# Nanobody substitutions against a DUF2200 domain-containing protein

The target, a DUF2200 domain-containing protein: MDKGKIYNMDFKKIYPLLVSKAEKKGRSMNEVDQVINWLTGYSAGEIKKAAASSMTYGDFFRNAPRPNPDRYMIKGTVCGVRVEDIEEPLMREIRYLDKLVDELAKGKPMEKILRTPQQRERLAEGREKISDGQKGL

The starting nanobody, numbered sequentially along the chain: QVQLVETGGGLVQAGGSLRLSCATSGFTFSIAMMGWYRQAPGKERELVASIDYYGLTFYADSVKGRFTISRDNAKNTISLEMNSLKPDDTAVYYCNIKLDDDEGTDNWGQGTQVTVSS

In silico complex, binder last:
């Protein structure tokens, strides 16, 4: 099964791929770490340790110190799937991270990527929409 | 420059099999999502199968269970194994980088013709 395969891949092999996707578009490793921290609660130091270890990608998410309850606000398509439509919990976590890194790569401001209910409300109240969905490089 | 070279097409009877191959260069293959597309005469190009940088696959409903996409990062290639071919599979087949928002390059190869006779 394709999904079982990804859960058993080493995080050390995956993390550089995510960083490369962001860096190709002028974003930084630090910004990838901030996205991972927001999603999972892992600190930059913990991410480094995980990337230097034999931790699997599945276990990276299973052992997340503090999964962010606001992650359910992540919506939209990445890698051909709508993330909100994914039923299998572990795959949904993986695709949440893929979606956030995709938003980095597309130039979205960090404050829009790291969702909060208050942030979304301020945007809806008529703030200029100059950063929503803008910028692919 | 991105280069995409499709091979492996041909004429085959219904129920037969073909294996398509796509040689790529000019981009970082290991972080790219790749797709196979097809275009029949008078139709729009449609996605047939895709494979992401984890190796996870997607298939159009019309080919699910019959087609298999794979990638070889060492050779910078993708392949499409096509089994149980039907006349409706007749098309020119193309590979390309698959972009989620599709605002990237519109750089297509010549494609490879697949013709399935009844």
């Amino acid at each position: 099964m394709d999904k079982g395969k990804i859960y058993n891949m080493d995080f050390k092999k995956i993390y550089p791929l995510l960083v490369s996707k962001a860096e190709k578009k002028g974003r930084s490793m630090n910004e990838v770490d901030q996205v991972i921290n927001w999603l999972t609660g892992y600190s930059a130091g913990e991410i480094k340790k995980a990337a230097a270890s034999s931790m699997t990608y599945g276990d990276f998410f299973r052992n997340a110190p503090r999964p962010n309850p606001d992650r359910y606000m992540i919506k939209g398509t990445v890698c051909g799937v709508r993330v909100e439509d994914i039923e299998e919990p572990l795959m949904r976590e993986i695709r949440y991270l893929d979606k956030l890194v995709d938003e980095l790569a597309k130039g979205k401001p960090m404050e829009k990527i790291l969702r909060t209910p208050q942030q979304r409300e301020r945007l809806a109240e008529g703030r200029e929409k100059i950063s929503d969905g803008q910028k692919g490089l | 420059q991105v280069q995409l070279v499709e091979t492996g097409g041909g004429l085959v009877q219904a129920g037969g099999s073909l294996r398509l191959s796509c040689a790529t260069s000019g981009f970082t293959f290991s972080i790219a999502m790749m797709g196979w597309y097809r275009q029949a005469p008078g139709k729009e190009r449609e996605l047939v199968a895709s494979i992401d940088y984890y190796g996870l696959t997607f298939y159009a409903d019309s080919v699910k269970g019959r087609f298999t996409i794979s990638r070889d990062n060492a050779k910078n290639t993708i392949s499409l194994e096509m089994n149980s071919l039907k006349p409706d599979d007749t098309a020119v087949y193309y590979c390309n980088i698959k972009l989620d928002d599709d605002e990237g390059t519109d750089n297509w190869g010549q494609g490879t013709q697949v013709t399935v006779s009844s």

All structures and outcomes here were computed, and none has been tested experimentally.

## Mutant 1

Tyr53Lys was a far poorer predicted binder than the starting design, the first reference. In CDR2, Tyr53 had hydrogen-bonded to the target's Asp98, whereas the mutant could not be placed reliably. Lysine can pair with aspartate, but a flexible, charged chain was apparently no substitute for the aromatic ring and its hydroxyl.

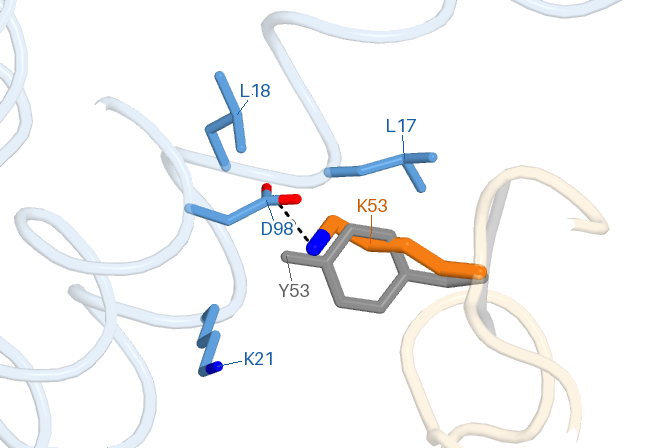
Tyr53Lys near target Leu17, Leu18, Lys21 and Asp98, with the old side chain gray, the new one orange and target residues blue. The close-ups each come from a single predicted structure, whose polar contacts are dashed; some don't hold up in repeat predictions, and the text doesn't count them.

## Mutant 2

Leu56Asp ranked far below the reference. This CDR2 leucine had rested against the target's Ile6 and Met91, and with aspartate the binding mode became uncertain. A carboxylate is costly to strip of water and probably suited these nonpolar neighbors poorly.

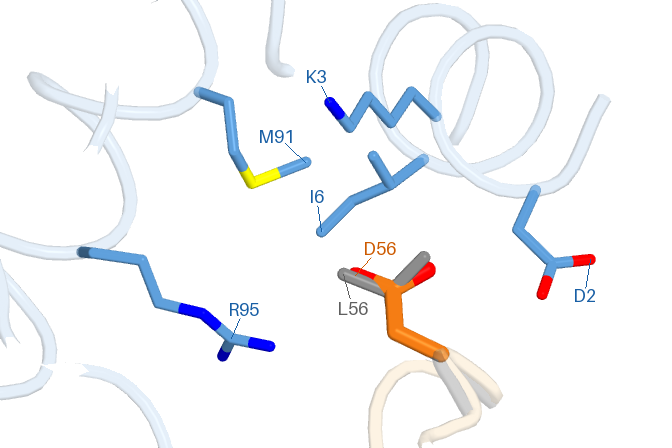
Leu56Asp, laid onto the earlier pose, near target Ile6, Met91 and Arg95.

## Mutant 3

Met33Val/Asp100Thr came out far ahead in the prediction and became the reference. In CDR1, the smaller valine kept methionine's contact with target Cys79. In CDR3, Asp100 had touched target Val78 and hydrogen-bonded to the Cys79 backbone, but lay near the target's similarly charged Asp102. Neutral Thr100 instead met target Ala105 and Lys106.

The binder's Leu99 also gained a backbone hydrogen bond to target Lys21 and contacts with Lys24 and Lys25. Relieving repulsion may have let CDR3 settle differently, although neither substitution was tested alone.

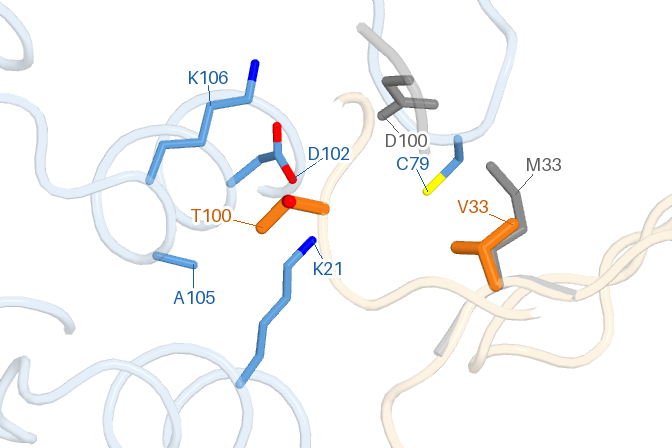
Met33Val/Asp100Thr, with the old binder laid onto the new pose, near target Lys21, Cys79, Asp102, Ala105 and Lys106.

## Mutant 4

Thr57Pro/Phe58Ile/Leu99Tyr outperformed the reference in silico and replaced it. Binder positions 57 and 58 in CDR2 had made no lasting contact. Now Pro57 grazed target Met1, and Ile58 lay against the target's loop residues Gly80 and Val81. Tyr99 kept the backbone bond to Lys21 and the contact with Lys24, but not Lys25.

Meanwhile, binder Tyr53 gained packing against target Leu17, Lys21 and Asp98, while Ile31 left Leu17. Broader CDR2 contact may explain the gain, which cannot be assigned to one substitution.

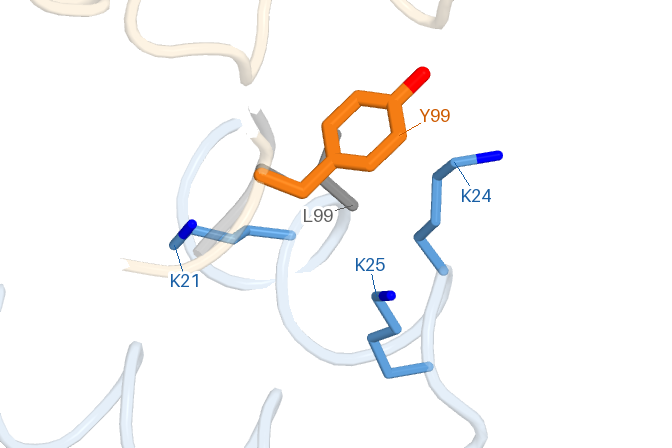
Leu99Tyr near target Lys21, Lys24 and Lys25.

## Mutant 5

For Tyr54Phe/Leu56Ile/Asp101Thr, the predicted effect was strongly negative, and no dependable complex emerged. Tyr54 in CDR2 had nestled among the target's Ile6, Met9, Ile14 and Ile94 and hydrogen-bonded to its Tyr57 and Asp98. Phenylalanine lacks the hydroxyl for such bonds, making it a plausible cause. However, Leu56 had also touched target Met1 and Met91, and Asp101 had touched target Thr77 and bonded through its backbone to target Asp102.

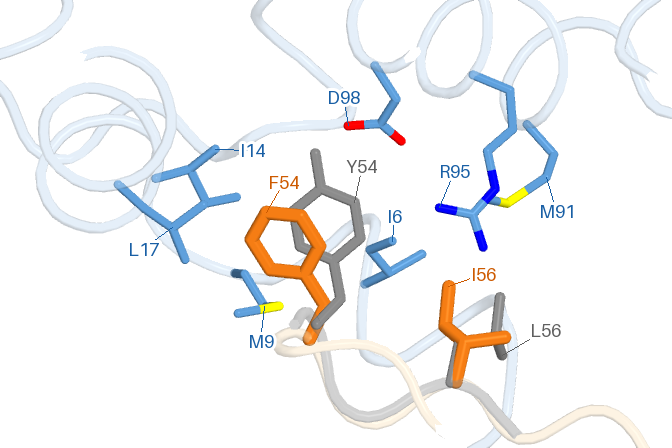
Tyr54Phe/Leu56Ile, laid onto the earlier pose, near target Ile6, Met9, Ile14, Met91 and Asp98.

## Mutant 6

Ser30Gly/Tyr54His/Ile58Val fell far behind in the prediction. Gly30, like serine, only brushed target Leu17. His54 hydrogen-bonded to target Arg95 and Asp98 and still touched Ile6 and Tyr57, but lost Met9, Ile14, Ile94 and the bond to Tyr57. Val58 no longer reached Gly80 or Val81.

Binder Thr28 also lost its hydrogen bond to target Lys24, and Tyr53 its contact with Lys21. The smaller CDR2 side chains probably left nonpolar surface uncovered.

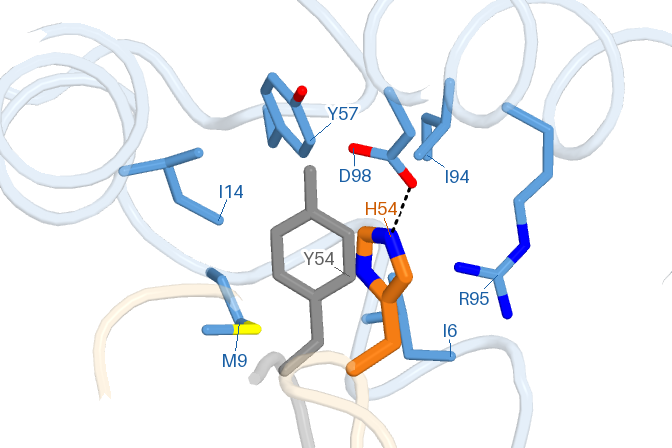
Tyr54His near target Ile6, Met9, Ile14, Tyr57, Ile94, Arg95 and Asp98.

## Mutant 7

Asp101Gln/Glu103Gln ranked much lower than the reference. Gln101 left target Thr77 and Asp102 to hydrogen-bond with Lys21 and Lys25 and touch Ala105. Gln103 lost glutamate's salt bridge to Lys25, which the binder's own Asp102 took over, and Tyr99 gained bonds to target Asp102 and Lys106.

In CDR2, however, Asp52 lost target Cys79, and Ile58 lost Gly80 and Val81. The new CDR3 bonds seemingly did not offset this retreat from the target loop.

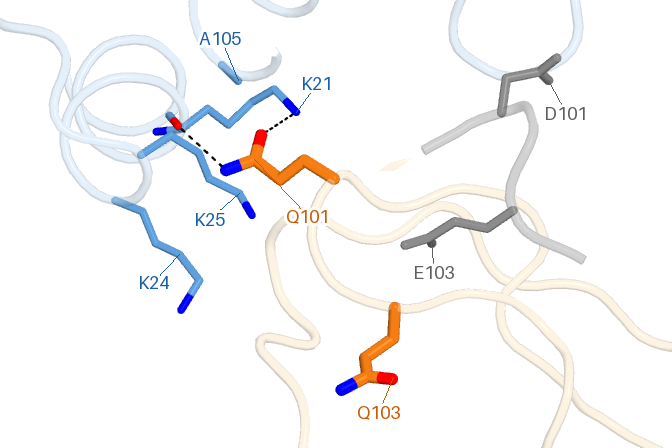
Asp101Gln/Glu103Gln, with the old binder laid onto the new pose, near target Lys21, Lys24, Lys25 and Ala105.

## Mutant 8

Val33Met/Asp101Leu/Glu103Asp underperformed heavily in silico, and its placement was uncertain. Methionine restored bulk where valine had lightly touched target Cys79, leucine replaced an acid beside target Thr77, and aspartate shortened the side chain that had paired with target Lys25. Any of these could have contributed.

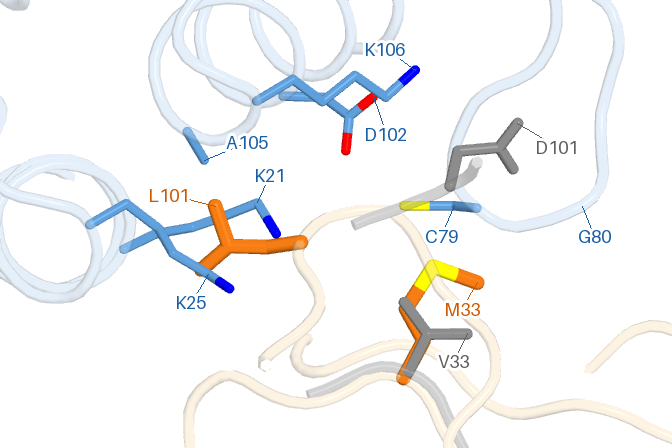
Val33Met/Asp101Leu, laid onto the earlier pose, near target Lys21, Lys25, Cys79 and Asp102.

## Mutant 9

Leu56Ile/Asp101Ser/Glu103His was a much poorer predicted binder. Ile56 kept target Met91 and exchanged Met1 for Ile6, while binder Ile31 regained Leu17. Neither Ser101 nor His103 held on to the target, so their predecessors' contacts with Thr77, Asp102 and Lys25 disappeared. Since isoleucine still packed, the CDR3 substitutions seemed the likelier cause.

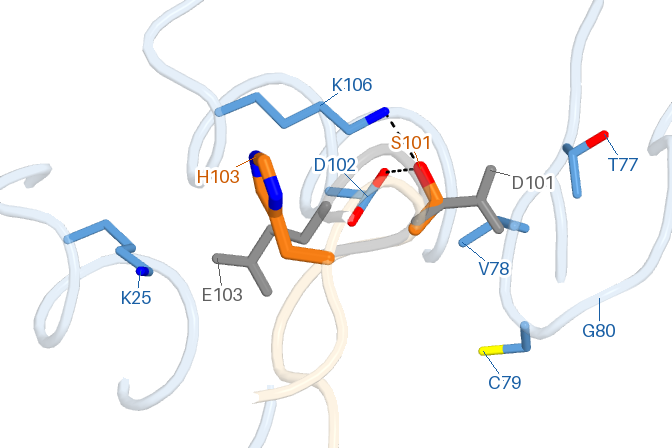
Asp101Ser/Glu103His near target Lys25, Thr77 and Asp102.

## Mutant 10

Asp52Glu had a large negative predicted effect. Asp52 in CDR2 had touched target Cys79 and formed a salt bridge with Arg95, but the mutant found no convincing position on the target. Glutamate keeps the charge and adds one methylene group, which suggests that this site was sensitive to side-chain length.

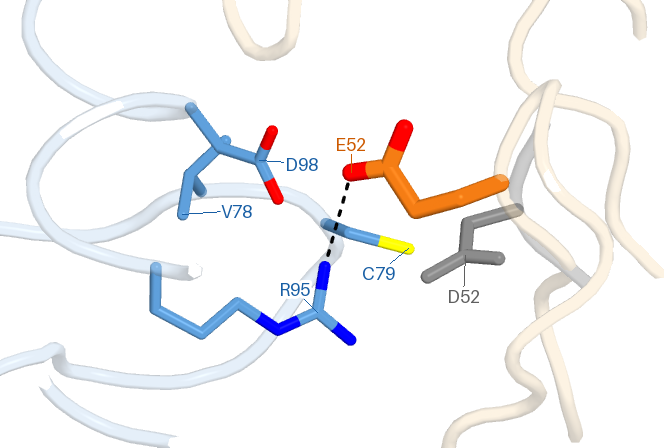
Asp52Glu near target Val78, Cys79, Arg95 and Asp98.

## Mutant 11

Tyr54Ile/Gly55Val/Tyr99Glu came out far behind in the prediction. Ile54 touched only target Ile6 and Arg95, losing tyrosine's hydrogen bonds and most of its packing. Val55 gave up glycine's faint contact with target Met1. Glu99 formed a salt bridge with target Lys24 but lost the backbone bond to Lys21.

Binder Tyr53 also left Leu17 and Lys21, while Ile31 traded Lys24 for Leu17. The new charge pair apparently could not repay the lost aromatic contacts.

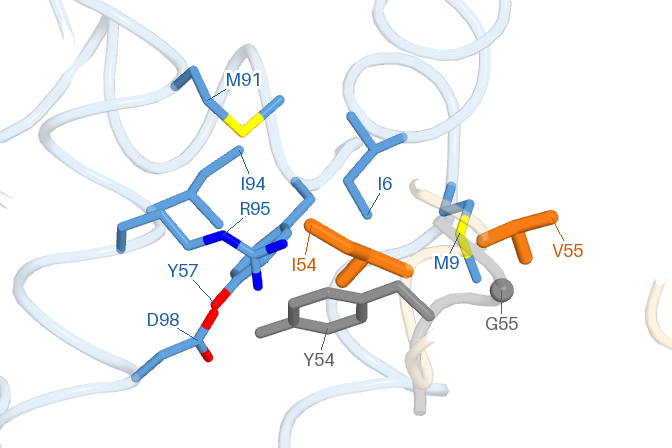
Tyr54Ile/Gly55Val near target Ile6, Met9, Tyr57, Ile94, Arg95 and Asp98.

## Mutant 12

Leu56Gly ranked far lower, with no trustworthy binding mode. Glycine removed the side chain that had touched target Met1 and Met91, and may also have loosened CDR2. Alongside Leu56Asp, this suggested that the position needed nonpolar bulk, not merely an absence of charge.

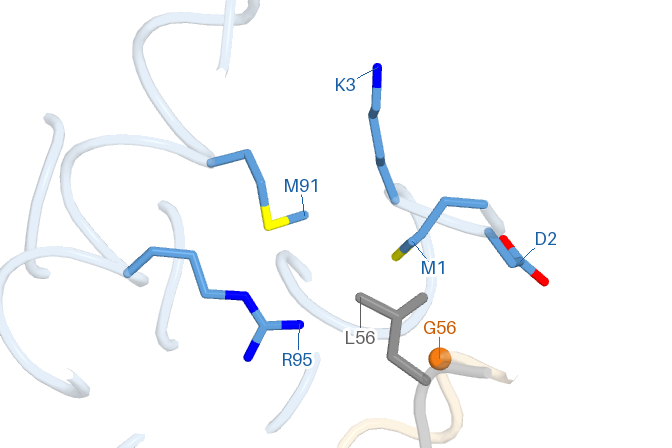
Leu56Gly near target Met1, Met91 and Arg95.

## Mutant 13

Leu56Gly/Ile58Gln/Thr100Asn also underperformed by a wide margin in silico and lacked a reliable placement. Polar amides replaced the side chains that had met target Gly80 and Val81 (Ile58) and Ala105 and Lys106 (Thr100). Because Leu56Gly alone had the same outcome, this showed only that the amides did not rescue it.

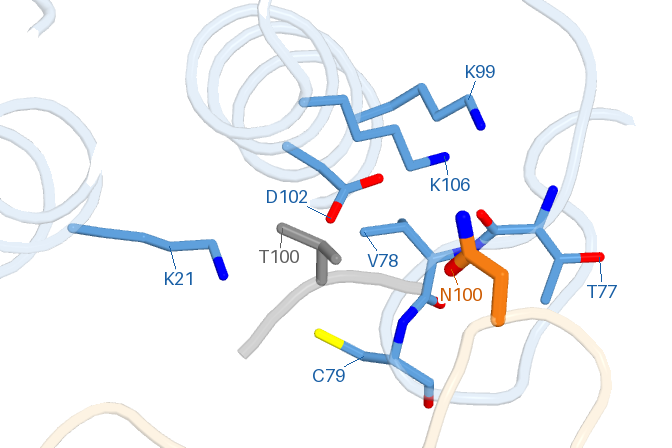
Thr100Asn, laid onto the earlier pose, near target Lys21, Cys79, Asp102 and Lys106.

## Mutant 14

With Leu56Pro, the predicted effect was strongly negative, and the complex was again ill-defined. Proline is nonpolar, but its compact ring probably could not match leucine's reach toward target Met1 and Met91. It may also have distorted the CDR2 backbone.

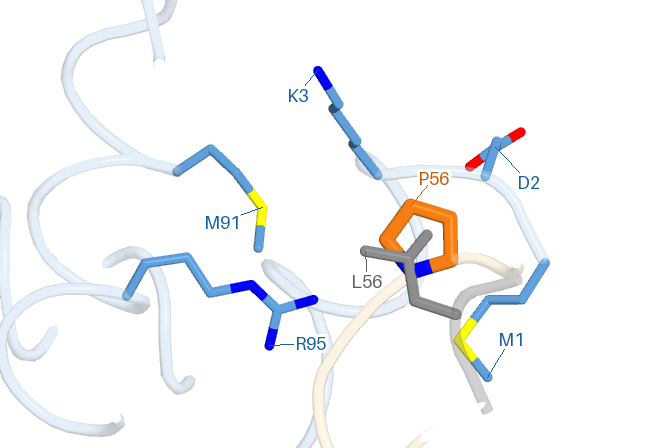
Leu56Pro, laid onto the earlier pose, near target Met1, Met91 and Arg95.

## Mutant 15

Met34Val was a better predicted binder and became the reference. Neither side chain at this CDR1 position made lasting contact with the target, so contacts did not explain the gain. Position 34 usually faces a nanobody's core, where valine might have supported the loop differently.

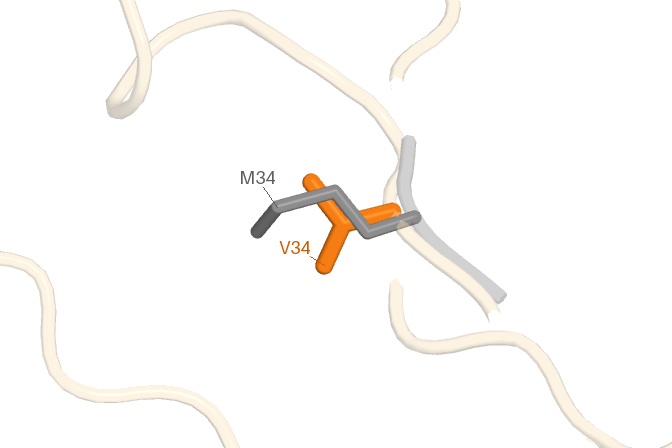
Met34Val, with no target residue close enough to be drawn.

## Mutant 16

Tyr53Thr ranked lower than the new reference. Tyr53 had lain against target Leu17, Lys21, Cys79 and Asp98 and hydrogen-bonded to Asp98, whereas threonine kept none of these contacts. Binder Ile31 and Tyr99 also lost their backbone bonds to Lys21, and Val33 lost Cys79. A hydroxyl on a short side chain apparently could not replace a ring spanning the site.

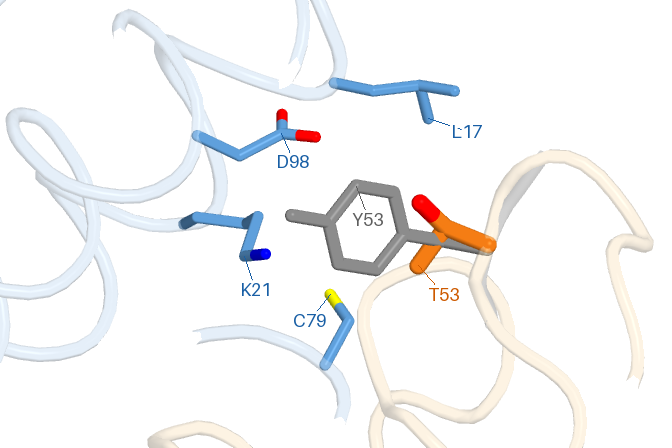
Tyr53Thr near target Leu17, Lys21, Cys79 and Asp98.

## Mutant 17

Val33Ile/Tyr53Gln/Glu103Gln finished far behind in the prediction. Ile33 retained target Cys79, but Gln53 only skimmed Lys21, Cys79 and Asp98, and Gln103 lost the salt bridge to Lys25. Binder Asp101 gained hydrogen bonds to the backbone of target Cys79 and Gly80, while Tyr54 lost target Tyr57 and Ile94. Removing the ring at position 53 may have unsettled its neighbor, though the lost charge could also have mattered.

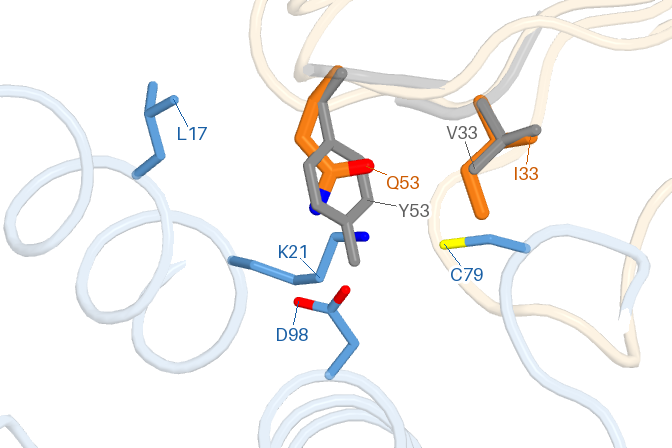
Val33Ile/Tyr53Gln near target Leu17, Lys21, Cys79 and Asp98.

## What the predictions favor

The best design was mutant 15, carrying Met33Val/Met34Val/Thr57Pro/Phe58Ile/Leu99Tyr/Asp100Thr. It ranked far above the start and had a confidently modelled interface.

Its sequence: QVQLVETGGGLVQAGGSLRLSCATSGFTFSIAVVGWYRQAPGKERELVASIDYYGLPIYADSVKGRFTISRDNAKNTISLEMNSLKPDDTAVYYCNIKYTDDEGTDNWGQGTQVTVSS

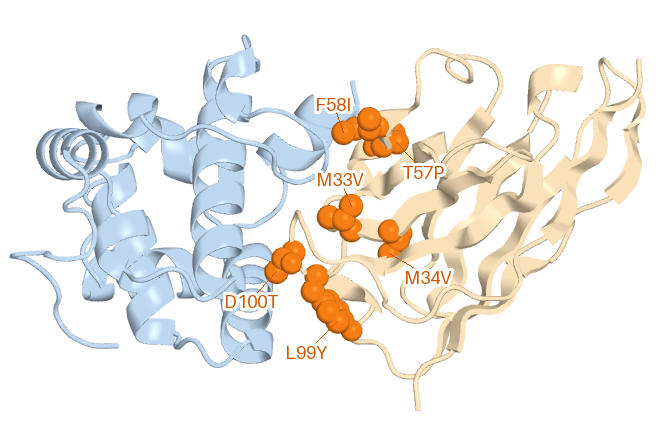
The final complex, with the target pale blue, the binder pale orange and side chains that differ from the start as orange spheres.

The predictions favored an interface anchored by CDR2. Single substitutions supported keeping the short acid Asp52 against target Arg95, the aromatic Tyr53 between target Leu17, Lys21, Cys79 and Asp98, and the nonpolar Leu56 against target Ile6 and Met91. Tyr54 combined hydrophobic packing with hydrogen bonds to target Tyr57 and Asp98, and every mutant replacing it fell far behind, though always with other substitutions present.

Around this core, valine was favored at binder position 34. Combined substitutions supported compact Val33 and nonpolar Ile58 along the target's Cys79 to Val81 loop, Tyr99 beside target Lys21 and Lys24, and neutral Thr100 beside target Ala105 and Lys106. Mutants replacing Asp101 or Glu103, the partner of target Lys25, all ranked far lower, although neither was changed alone.

The predictions argued against lengthening Asp52, removing either CDR2 tyrosine, putting aspartate, glycine or proline at position 56, or gaining polar bonds at the expense of CDR2 packing.